Antibody Fv designs against ATP synthase subunit epsilon

The starting design was an antibody Fv that sat across strands and loops of the F0F1 ATP synthase epsilon subunit from Cryptobacteroides, touching it with both its heavy chain (HC) and its light chain (LC). All structures and outcomes described here were computed, and none was confirmed by experiment.

Target sequence: MKLVIVSPTRTLCSTETDEVTFPGSAGRFTVLTGHAPLLSSLSAGEITYTSGKDRTVIAVKSGVVRVKDDNIEACVVTAEGDKR

Starting design: VH: DVKLVESGGGLVKLGGSLKLSCAASGFTFSDYWMSWVRQTPEKRLELVAVIDDGIGQTYYPDTVKGRFTISRDNAQNTLYLQMSSLKSEDTALYYCARLYVSSYIIKSYWGQGTTLTVSS VL: DVVMTQTPLSLPVSLGDQASISCRSSQSFVGSSRLNRLHWYLQKPGQSPKLLIYKLSNRASGVPDRFSGSGSGTDFTLKISRVEAEDLGVYFCSQVRNNSYTFGGGTKLEIK

Backbone model:
């Protein structure tokens, strides 16, 4: 799956993955390869995805995600304020 | 160790109803997509229901849509299949399965199955 | 509606032979990761199916390297370089589309 996560100011993620978990407004959910089309709003929480053997976590305050044909596009407002 | 144990199979009349159960252990049940797969007397495998890990989205093939309902109880680590309006074509061995894989989820698990026989 | 067609339906072999099983999808896969939707299962006599190859070519845990998966477009192949007695059973290909699995009809690998 192609995962793209953007904020109003920058691209936060552009990578290949086969598993992404989102903090949906109705609860957490996971997108796997071959997922049906989905449009969901995001609440405050964490987006978690796996690239290779590495797991990455992105903290968000809100957003929206679209899934179609193994393309995942999320537009988010970050909880950015601390960088490591 | 991961364990999936199906129960509730039996002999049912045409047009009848039956509910299958699957007890899950050895993994965090609520984190995984779960499914029911049946094996026909001709040994063909058919997915009959799937439920996601979170918001309770469900998916059914047209052959059972409107007749079968998958559900889960994450507090009791139990998966269910409610079947109604049963047809002779529904006669099969029904597996509870954790099918869906990724680079992180590299294993799948199937139970032993429970048999449904639909008779006239 | 996607149909997965396997050939042959029965594959008699001698131990030590190479075996090749074909799987064909009635429709091209759609999406950015379309080949990652193809998986192979082995059902040994009296057992439940087990994952053998996932995402086209990746061996599941404990699967020996004599098994390999490949393919493109609508045509996919499972190869066994040297068949052993423990490899006997029924092989199923599958694809995931719109959250659902479709399975091939199966190929029985058996001793001549």
């Amino acid at each position: 799956m192609k995962l793209v996560i953007v904020s109003p100011t920058r691209t936060l993620c552009s990578t290949e993955t086969d598993e992404v978990t989102f903090p949906g407004s109705a609860g957490r959910f996971t997108v796997l390869t071959g997922h049906a089309p989905l449009l969901s709003s995001l609440s405050a929480g964490e987006i978690t995805y796996t690239s290779g053997k590495d797991r990455t976590v992105i903290a968000v305050k809100s957003g929206v995600v679209r899934v179609k044909d193994d393309n995942i596009e999320a537009c988010v407002v970050t909880a950015e304020g601390d960088k490591r | 160790d991961v364990k999936l144990v199906e129960s509730g199979g039996g002999l049912v009349k045409l047009g009848g109803s039956l509910k299958l159960s699957c007890a899950a252990s050895g993994f965090t049940f609520s984190d995984y997509w779960m499914s029911w797969v049946r094996q026909t007397p001709e040994k063909r495998l058919e997915l009959v229901a799937v439920i996601d890990d979170g918001i309770g989205q469900t998916y059914y093939p047209d052959t059972v849509k409107g007749r079968f309902t998958i559900s889960r109880d994450n507090a009791q680590n139990t998966l269910y299949l409610q079947m109604s309006s049963l047809k002779s074509e529904d006669t099969a061995l029904y597996y509870c399965a954790r099918l869906y894989v990724s680079s992180y989820i590299i294993k799948s698990y199937w139970g032993q199955g429970t048999t449904l026989t639909v008779s006239s | 509606d996607v149909v997965m067609t396997q050939t042959p339906l029965s594959l008699p072999v001698s131990l030590g032979d190479q075996a090749s099983i074909s799987c064909r999808s009635s429709q091209s896969f759609v999406g950015s990761s379309r080949l990652n939707r193809l998986h192979w299962y082995l059902q040994k006599p009296g057992q439940s199916p087990k994952l053998l190859i996932y995402k086209l070519s990746n061996r599941a845990s404990g699967v020996p390297d004599r098994f390999s998966g490949s393919g493109s477009g609508t045509d996919f192949t499972l190869k066994i370089s040297r068949v052993e007695a423990e490899d006997l059973g029924v092989y199923f290909c599958s694809q995931v589309r719109n959250n659902s699995y479709t399975f091939g009809g199966g190929t029985k690998l058996e001793i001549k």

Numbering runs sequentially along each chain. Binder residues carry HC or LC, and residues without a prefix belong to the target.

HC Trp33 and HC Asp53 hydrogen-bonded to Thr30, while HC Ile55 lay against Ala26, Gly27 and Phe29. CDR-H3 reached Leu32 and the acidic pair Asp18 and Glu19. CDR-L3 followed the loop from Gly34 to Ala36, and CDR-L1 met Met1, Lys2, Asp69 and Asp70. Salt bridges joined LC Arg37 to Asp70 and LC Lys55 to Asp18.

Design 1. HC I105V, LC K55R and LC R97F together were predicted to be damaging. The shorter HC Val105 lost the contact that isoleucine had made with Glu19. LC Arg55 kept the salt bridge to Asp18, and LC Phe97 only grazed Gly34, as the arginine had. Looser packing around Glu19 may have mattered, but no edit was tested alone. The starting design remained the current lead.

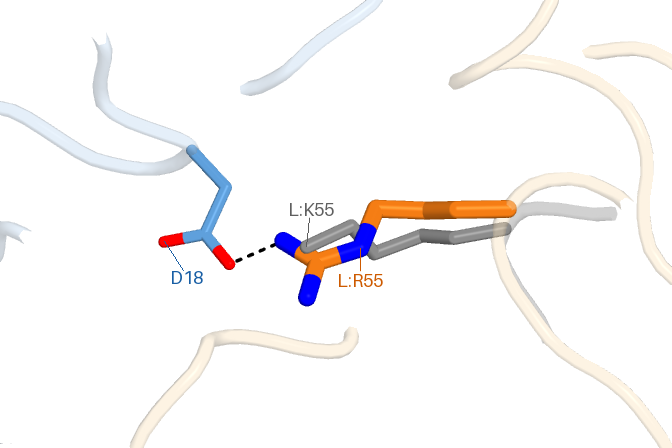
LC K55R beside Asp18, with the old side chain in gray, the new one in orange and target residues in blue. Each close-up shows one of several predicted models, with close polar atoms joined by dashes; some don't hold up in repeat predictions, and the text doesn't count them.

Design 2. With LC R97S alone, the Fv was expected to be a stronger binder. Arginine and serine at this CDR-L3 position both had only marginal contact with Gly34, and neighbouring LC Asn98 lost its contact with Ala36. The contacts therefore did not explain the gain, though a small side chain may have suited the loop better. This design became the current lead.

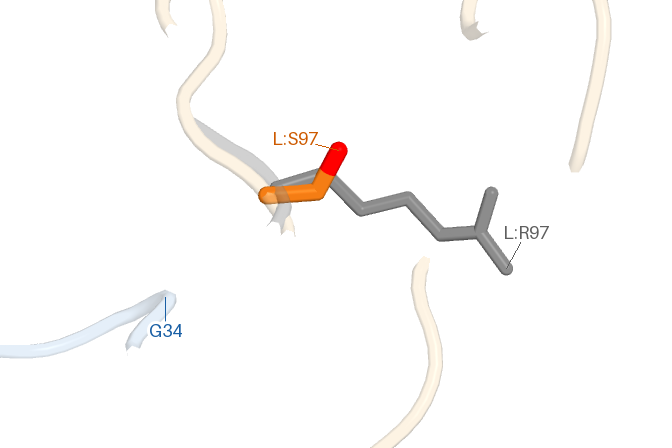
LC R97S near Gly34.

Design 3. Combining HC I55D, HC Y100M and LC V30N was predicted to be severely damaging. The complex could not be modelled reliably, so only the old contacts offered clues. HC Ile55 had covered Ala26, Gly27 and Phe29, a nonpolar patch that would poorly accommodate a charged aspartate. HC Tyr100 had rested against Leu32, and LC Val30 had been at the fringe of Asp69 and Asp70. Any of the edits could have contributed, and none was kept.

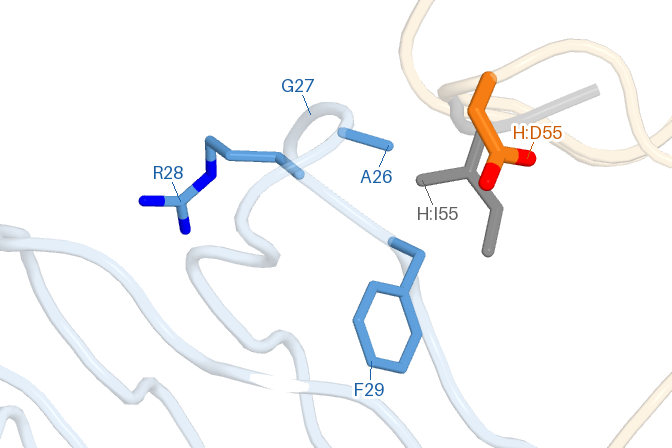
HC I55D laid onto the earlier design's pose, with Ala26, Gly27, Arg28 and Phe29.

Design 4. LC N99E gave what was expected to be a much weaker binder. LC Asn99 had fitted against His35 and Ala36 and hydrogen-bonded to the backbone of Gly34 and Ala36. With glutamate, no dependable binding arrangement emerged. A longer, negatively charged side chain was probably hard to fit where the two backbones ran so close. The current lead was unchanged.

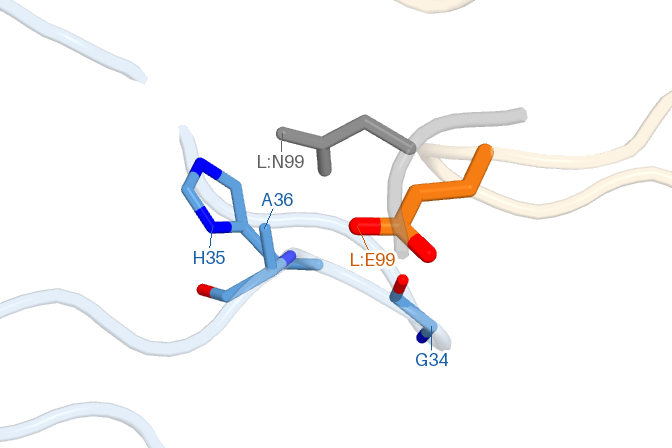
LC N99E with Gly34, His35 and Ala36.

Design 5. The prediction for HC I105Y, LC V96I and LC N99S was a far weaker binder. Previously, HC Ile105 had touched Glu19, LC Val96 had brushed Thr33 and Gly34, and LC Asn99 had bonded to the Gly34 to Ala36 loop. The variant's placement was too uncertain to assign new contacts. Two of the edits added bulk, which could have caused crowding, but their effects could not be separated. The set was dropped.

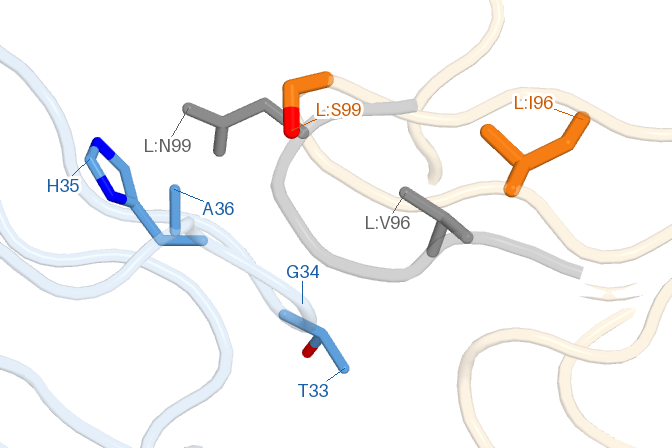
LC N99S and LC V96I beside Thr33, Gly34, His35 and Ala36.

Design 6. HC Q57K, HC S103T and LC S32T were jointly predicted to be damaging. HC Gln57 had hydrogen-bonded to His35 in the current lead, whereas lysine merely skimmed Leu38. HC Thr103 still bonded to Asp18 and reached Thr50, but its backbone bond to Asp18 was gone. LC Thr32 lost the serine's hydrogen bonds to the backbone of Lys2, Asp69 and Asp70, perhaps because the extra methyl group did not fit. These scattered losses plausibly added up, and the edits were not carried forward.

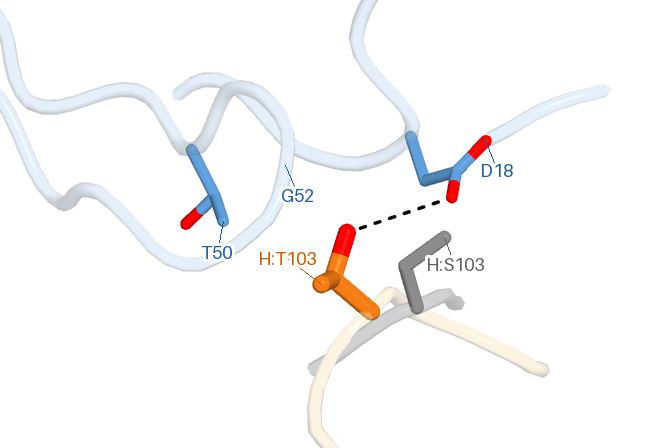
HC S103T with Asp18, Thr50 and Gly52.

Design 7. On its own, HC W33V was predicted to be highly damaging. Tryptophan had donated a hydrogen bond to the Thr30 backbone and lain against His35. Valine, much smaller and without a side-chain donor, did neither and hardly reached Leu32. Contacts also disappeared between HC Ile55 and Phe29, HC Gln57 and His35, and HC Ile105 and Glu19, suggesting that the indole helped seat the whole heavy chain. The tryptophan stayed.

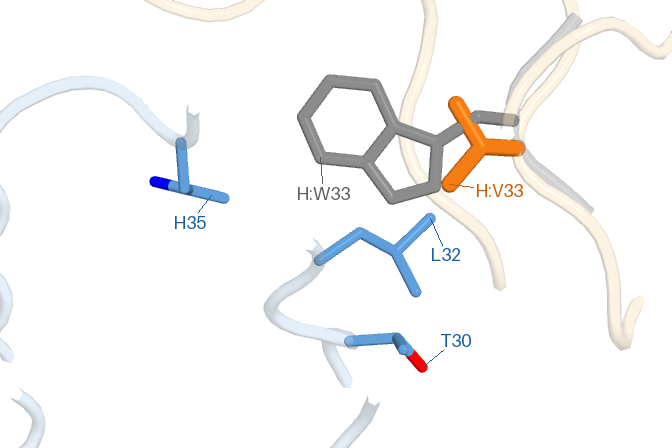
HC W33V with Thr30, Leu32 and His35.

Design 8. A much weaker binder was expected from HC D53S, HC S102G and HC I105F. HC Ser53 preserved the hydrogen bonds to Thr30 but not the aspartate's close fit against Phe29 and Thr30. HC Gly102 gave up the contact with Asp18, and HC Phe105 the one with Glu19. HC Ser103 also lost its backbone bond to Asp18, possibly because glycine made the loop more flexible. Both CDR-H2 and CDR-H3 appeared to loosen, and the current lead held.

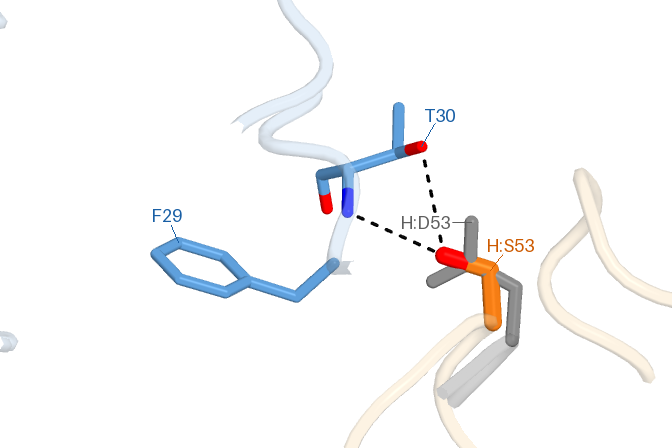
HC D53S beside Phe29 and Thr30.

Design 9. HC I105N, LC R34Q and LC V96Y made an Fv that was expected to bind more weakly. HC Asn105 no longer touched Glu19, and LC Gln34 lost the arginine's faint contact with Asp70. LC Tyr96 pressed more fully against Thr33 and Gly34 than valine had, but HC Ser102 came away from Asp18 and LC Asn99 from His35. The added aromatic contact apparently did not offset the losses, so the design was set aside.

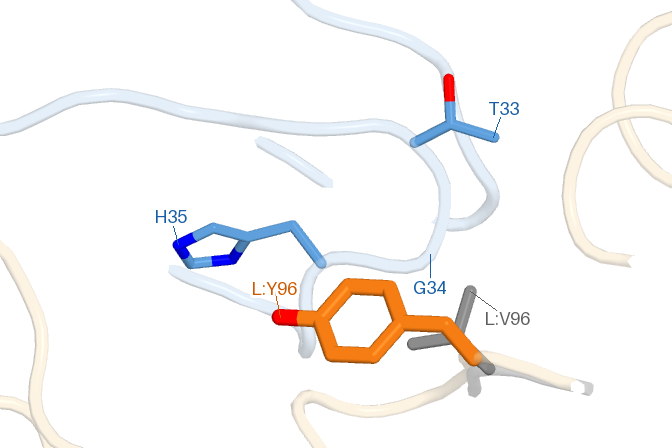
LC V96Y with Thr33, Gly34 and His35.

Design 10. The single edit HC Y104R was predicted to be advantageous. Tyrosine had lain against Glu19 and Arg55, whereas arginine formed a salt bridge with Glu19. LC Asn98 also regained its contact with Ala36. The likely explanation was that a long, positive side chain complemented this acidic part of the target better than a neutral ring. This design, which also carried LC R97S, became the current lead.

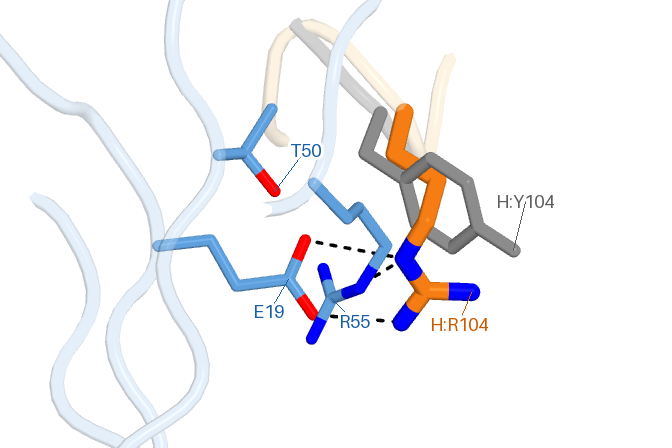
HC Y104R with Glu19, Thr50 and Arg55.

Design 11. Adding HC Y100F, HC S103T and LC N99S gave an expected stronger binder. HC Phe100 stayed against Leu32 without needing the hydroxyl, and HC Thr103 kept both side-chain and backbone bonding to Asp18. LC Ser99 retained the hydrogen bonds to Gly34 and Ala36, with less packing than asparagine, while HC Trp33 slipped off Leu32. No new contact explained the gain. HC S103T and LC N99S had appeared in designs 6 and 5, so those setbacks probably depended on the surrounding sequence. All three edits entered the current lead.

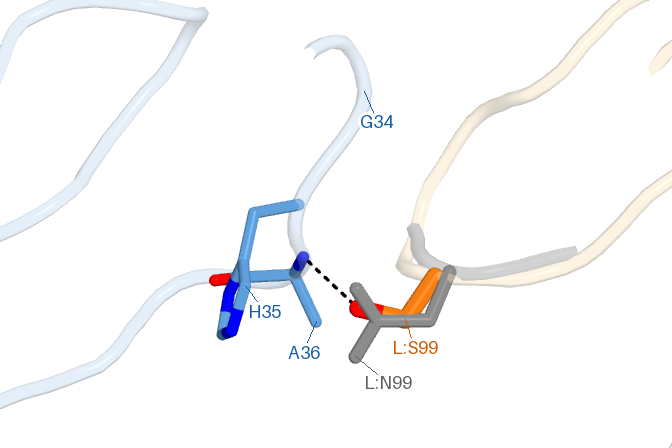
LC N99S with Gly34, His35 and Ala36.

Design 12. HC W33Y, HC D53Q and HC I105Y were predicted to be strongly damaging as a group. HC Tyr33 still hydrogen-bonded to the Thr30 backbone and traded packing against His35 for a hydrogen bond. HC Gln53 also held Thr30, but lost the Phe29 contact and the salt bridge to Arg28 that aspartate made in the current lead. HC Tyr105, like the isoleucine by this stage, scarcely met Glu19. The missing charge was one plausible cause, and bonding to Thr30 was evidently not sufficient. None of the edits was kept.

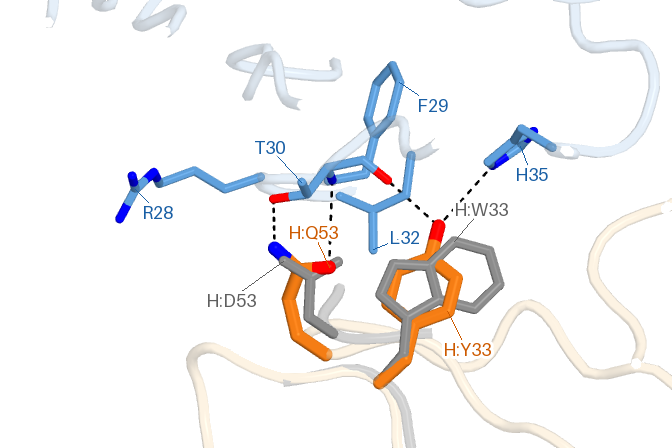
HC D53Q and HC W33Y with Arg28, Phe29, Thr30, Leu32 and His35.

Design 13. The reversions HC T103S, HC R104Y and LC S99N left an Fv expected to be a far weaker binder. HC Tyr104 lost the salt bridge to Glu19, and HC Ser103 lacked the backbone bond to Asp18. LC Asn99 recovered its packing against His35 and Ala36, and HC Arg104 was no longer present beside the like-charged Arg55, yet neither change compensated. Together with design 10, this suggested that pairing with Glu19 outweighed any nearby repulsion. The current lead stayed in place.

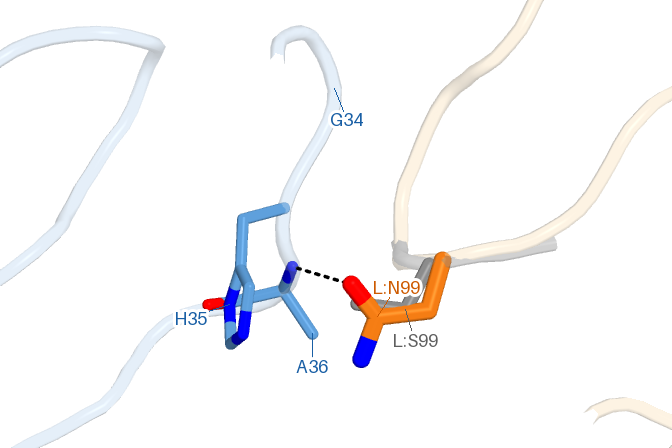
LC S99N with Gly34, His35 and Ala36.

Design 14. LC V96T was predicted to be damaging. Threonine sat closer to Gly34 than valine had, but LC Arg37 lost its own contact with that residue. The two side chains are similar in shape, so the cost may have come from placing a hydroxyl where it found no partner on the target. Valine was retained.

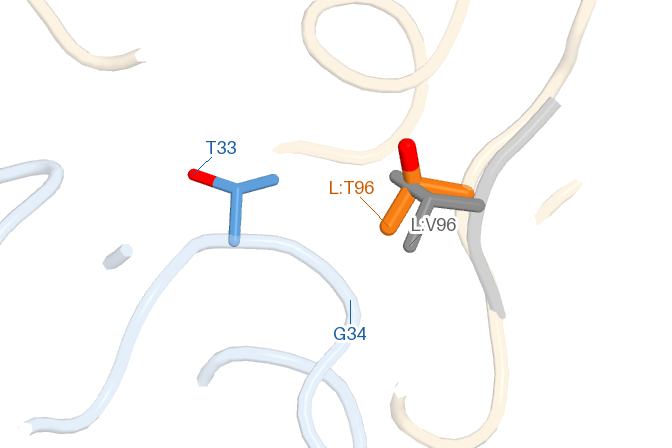
LC V96T beside Thr33 and Gly34.

Design 15. For HC G54D, the expectation was a weaker binder. Glycine had only skirted Arg28, while aspartate lay against it and hydrogen-bonded to its backbone, without forming a salt bridge. These added contacts did not account for the outcome. The CDR-H2 turn may have needed glycine's flexibility, or another acid beside HC Asp53 may have been unfavorable. The edit was not adopted.

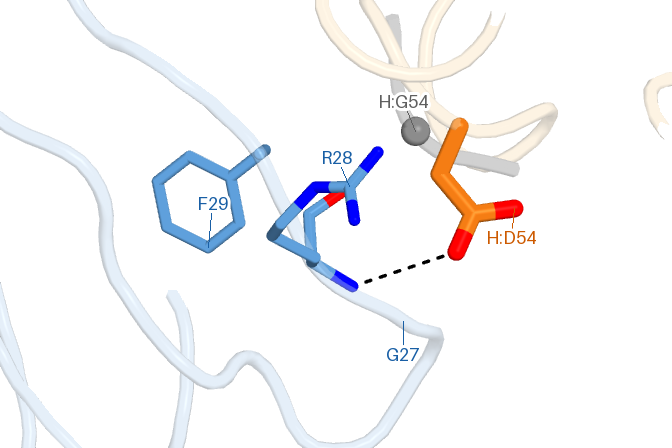
HC G54D with Gly27, Arg28 and Phe29.

Design 11 was the best overall, carrying HC Y100F, HC S103T, HC Y104R, LC R97S and LC N99S. It was expected to be a far stronger binder than the starting design, and its interface was modelled with confidence.

Final design: VH: DVKLVESGGGLVKLGGSLKLSCAASGFTFSDYWMSWVRQTPEKRLELVAVIDDGIGQTYYPDTVKGRFTISRDNAQNTLYLQMSSLKSEDTALYYCARLFVSTRIIKSYWGQGTTLTVSS VL: DVVMTQTPLSLPVSLGDQASISCRSSQSFVGSSRLNRLHWYLQKPGQSPKLLIYKLSNRASGVPDRFSGSGSGTDFTLKISRVEAEDLGVYFCSQVSNSSYTFGGGTKLEIK

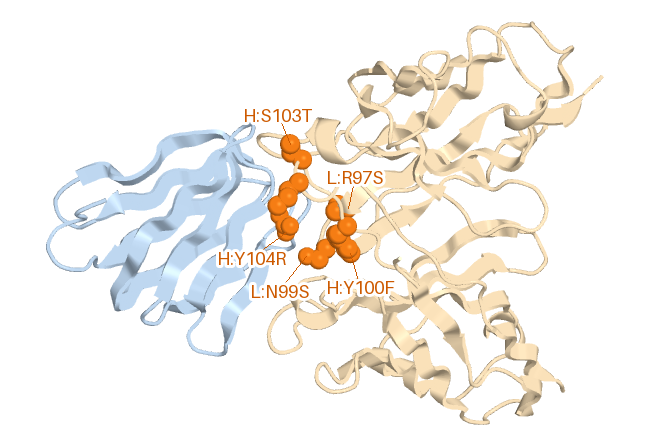
The whole final complex, with the target in pale blue, the binder in pale orange and side chains that differ from the start as orange spheres.

The predictions favored a binder that matched the target's charges and followed its exposed backbone. At the acidic sites, this meant HC Arg104 against Glu19, LC Lys55 and the hydroxyl of HC Thr103 against Asp18, and LC Arg37 against Asp70. Around Arg28 and Thr30, the preferred arrangement used the large, hydrogen-bonding ring of HC Trp33 and the acids HC Asp31 and HC Asp53. Nonpolar HC Ile55 and HC Phe100 covered Ala26 to Gly27 and Leu32. Small polar residues suited the close backbone approaches, with LC Ser32 near Lys2 and Asp69, and LC Ser99 along Gly34 to Ala36, supported by LC Asn98 and a serine at LC 97.

The predictions argued most directly against valine at HC 33, glutamate at LC 99, threonine at LC 96 and aspartate at HC 54. Every design that replaced HC Asp53 or HC Ile105 was also expected to be weaker, although those positions were never edited alone.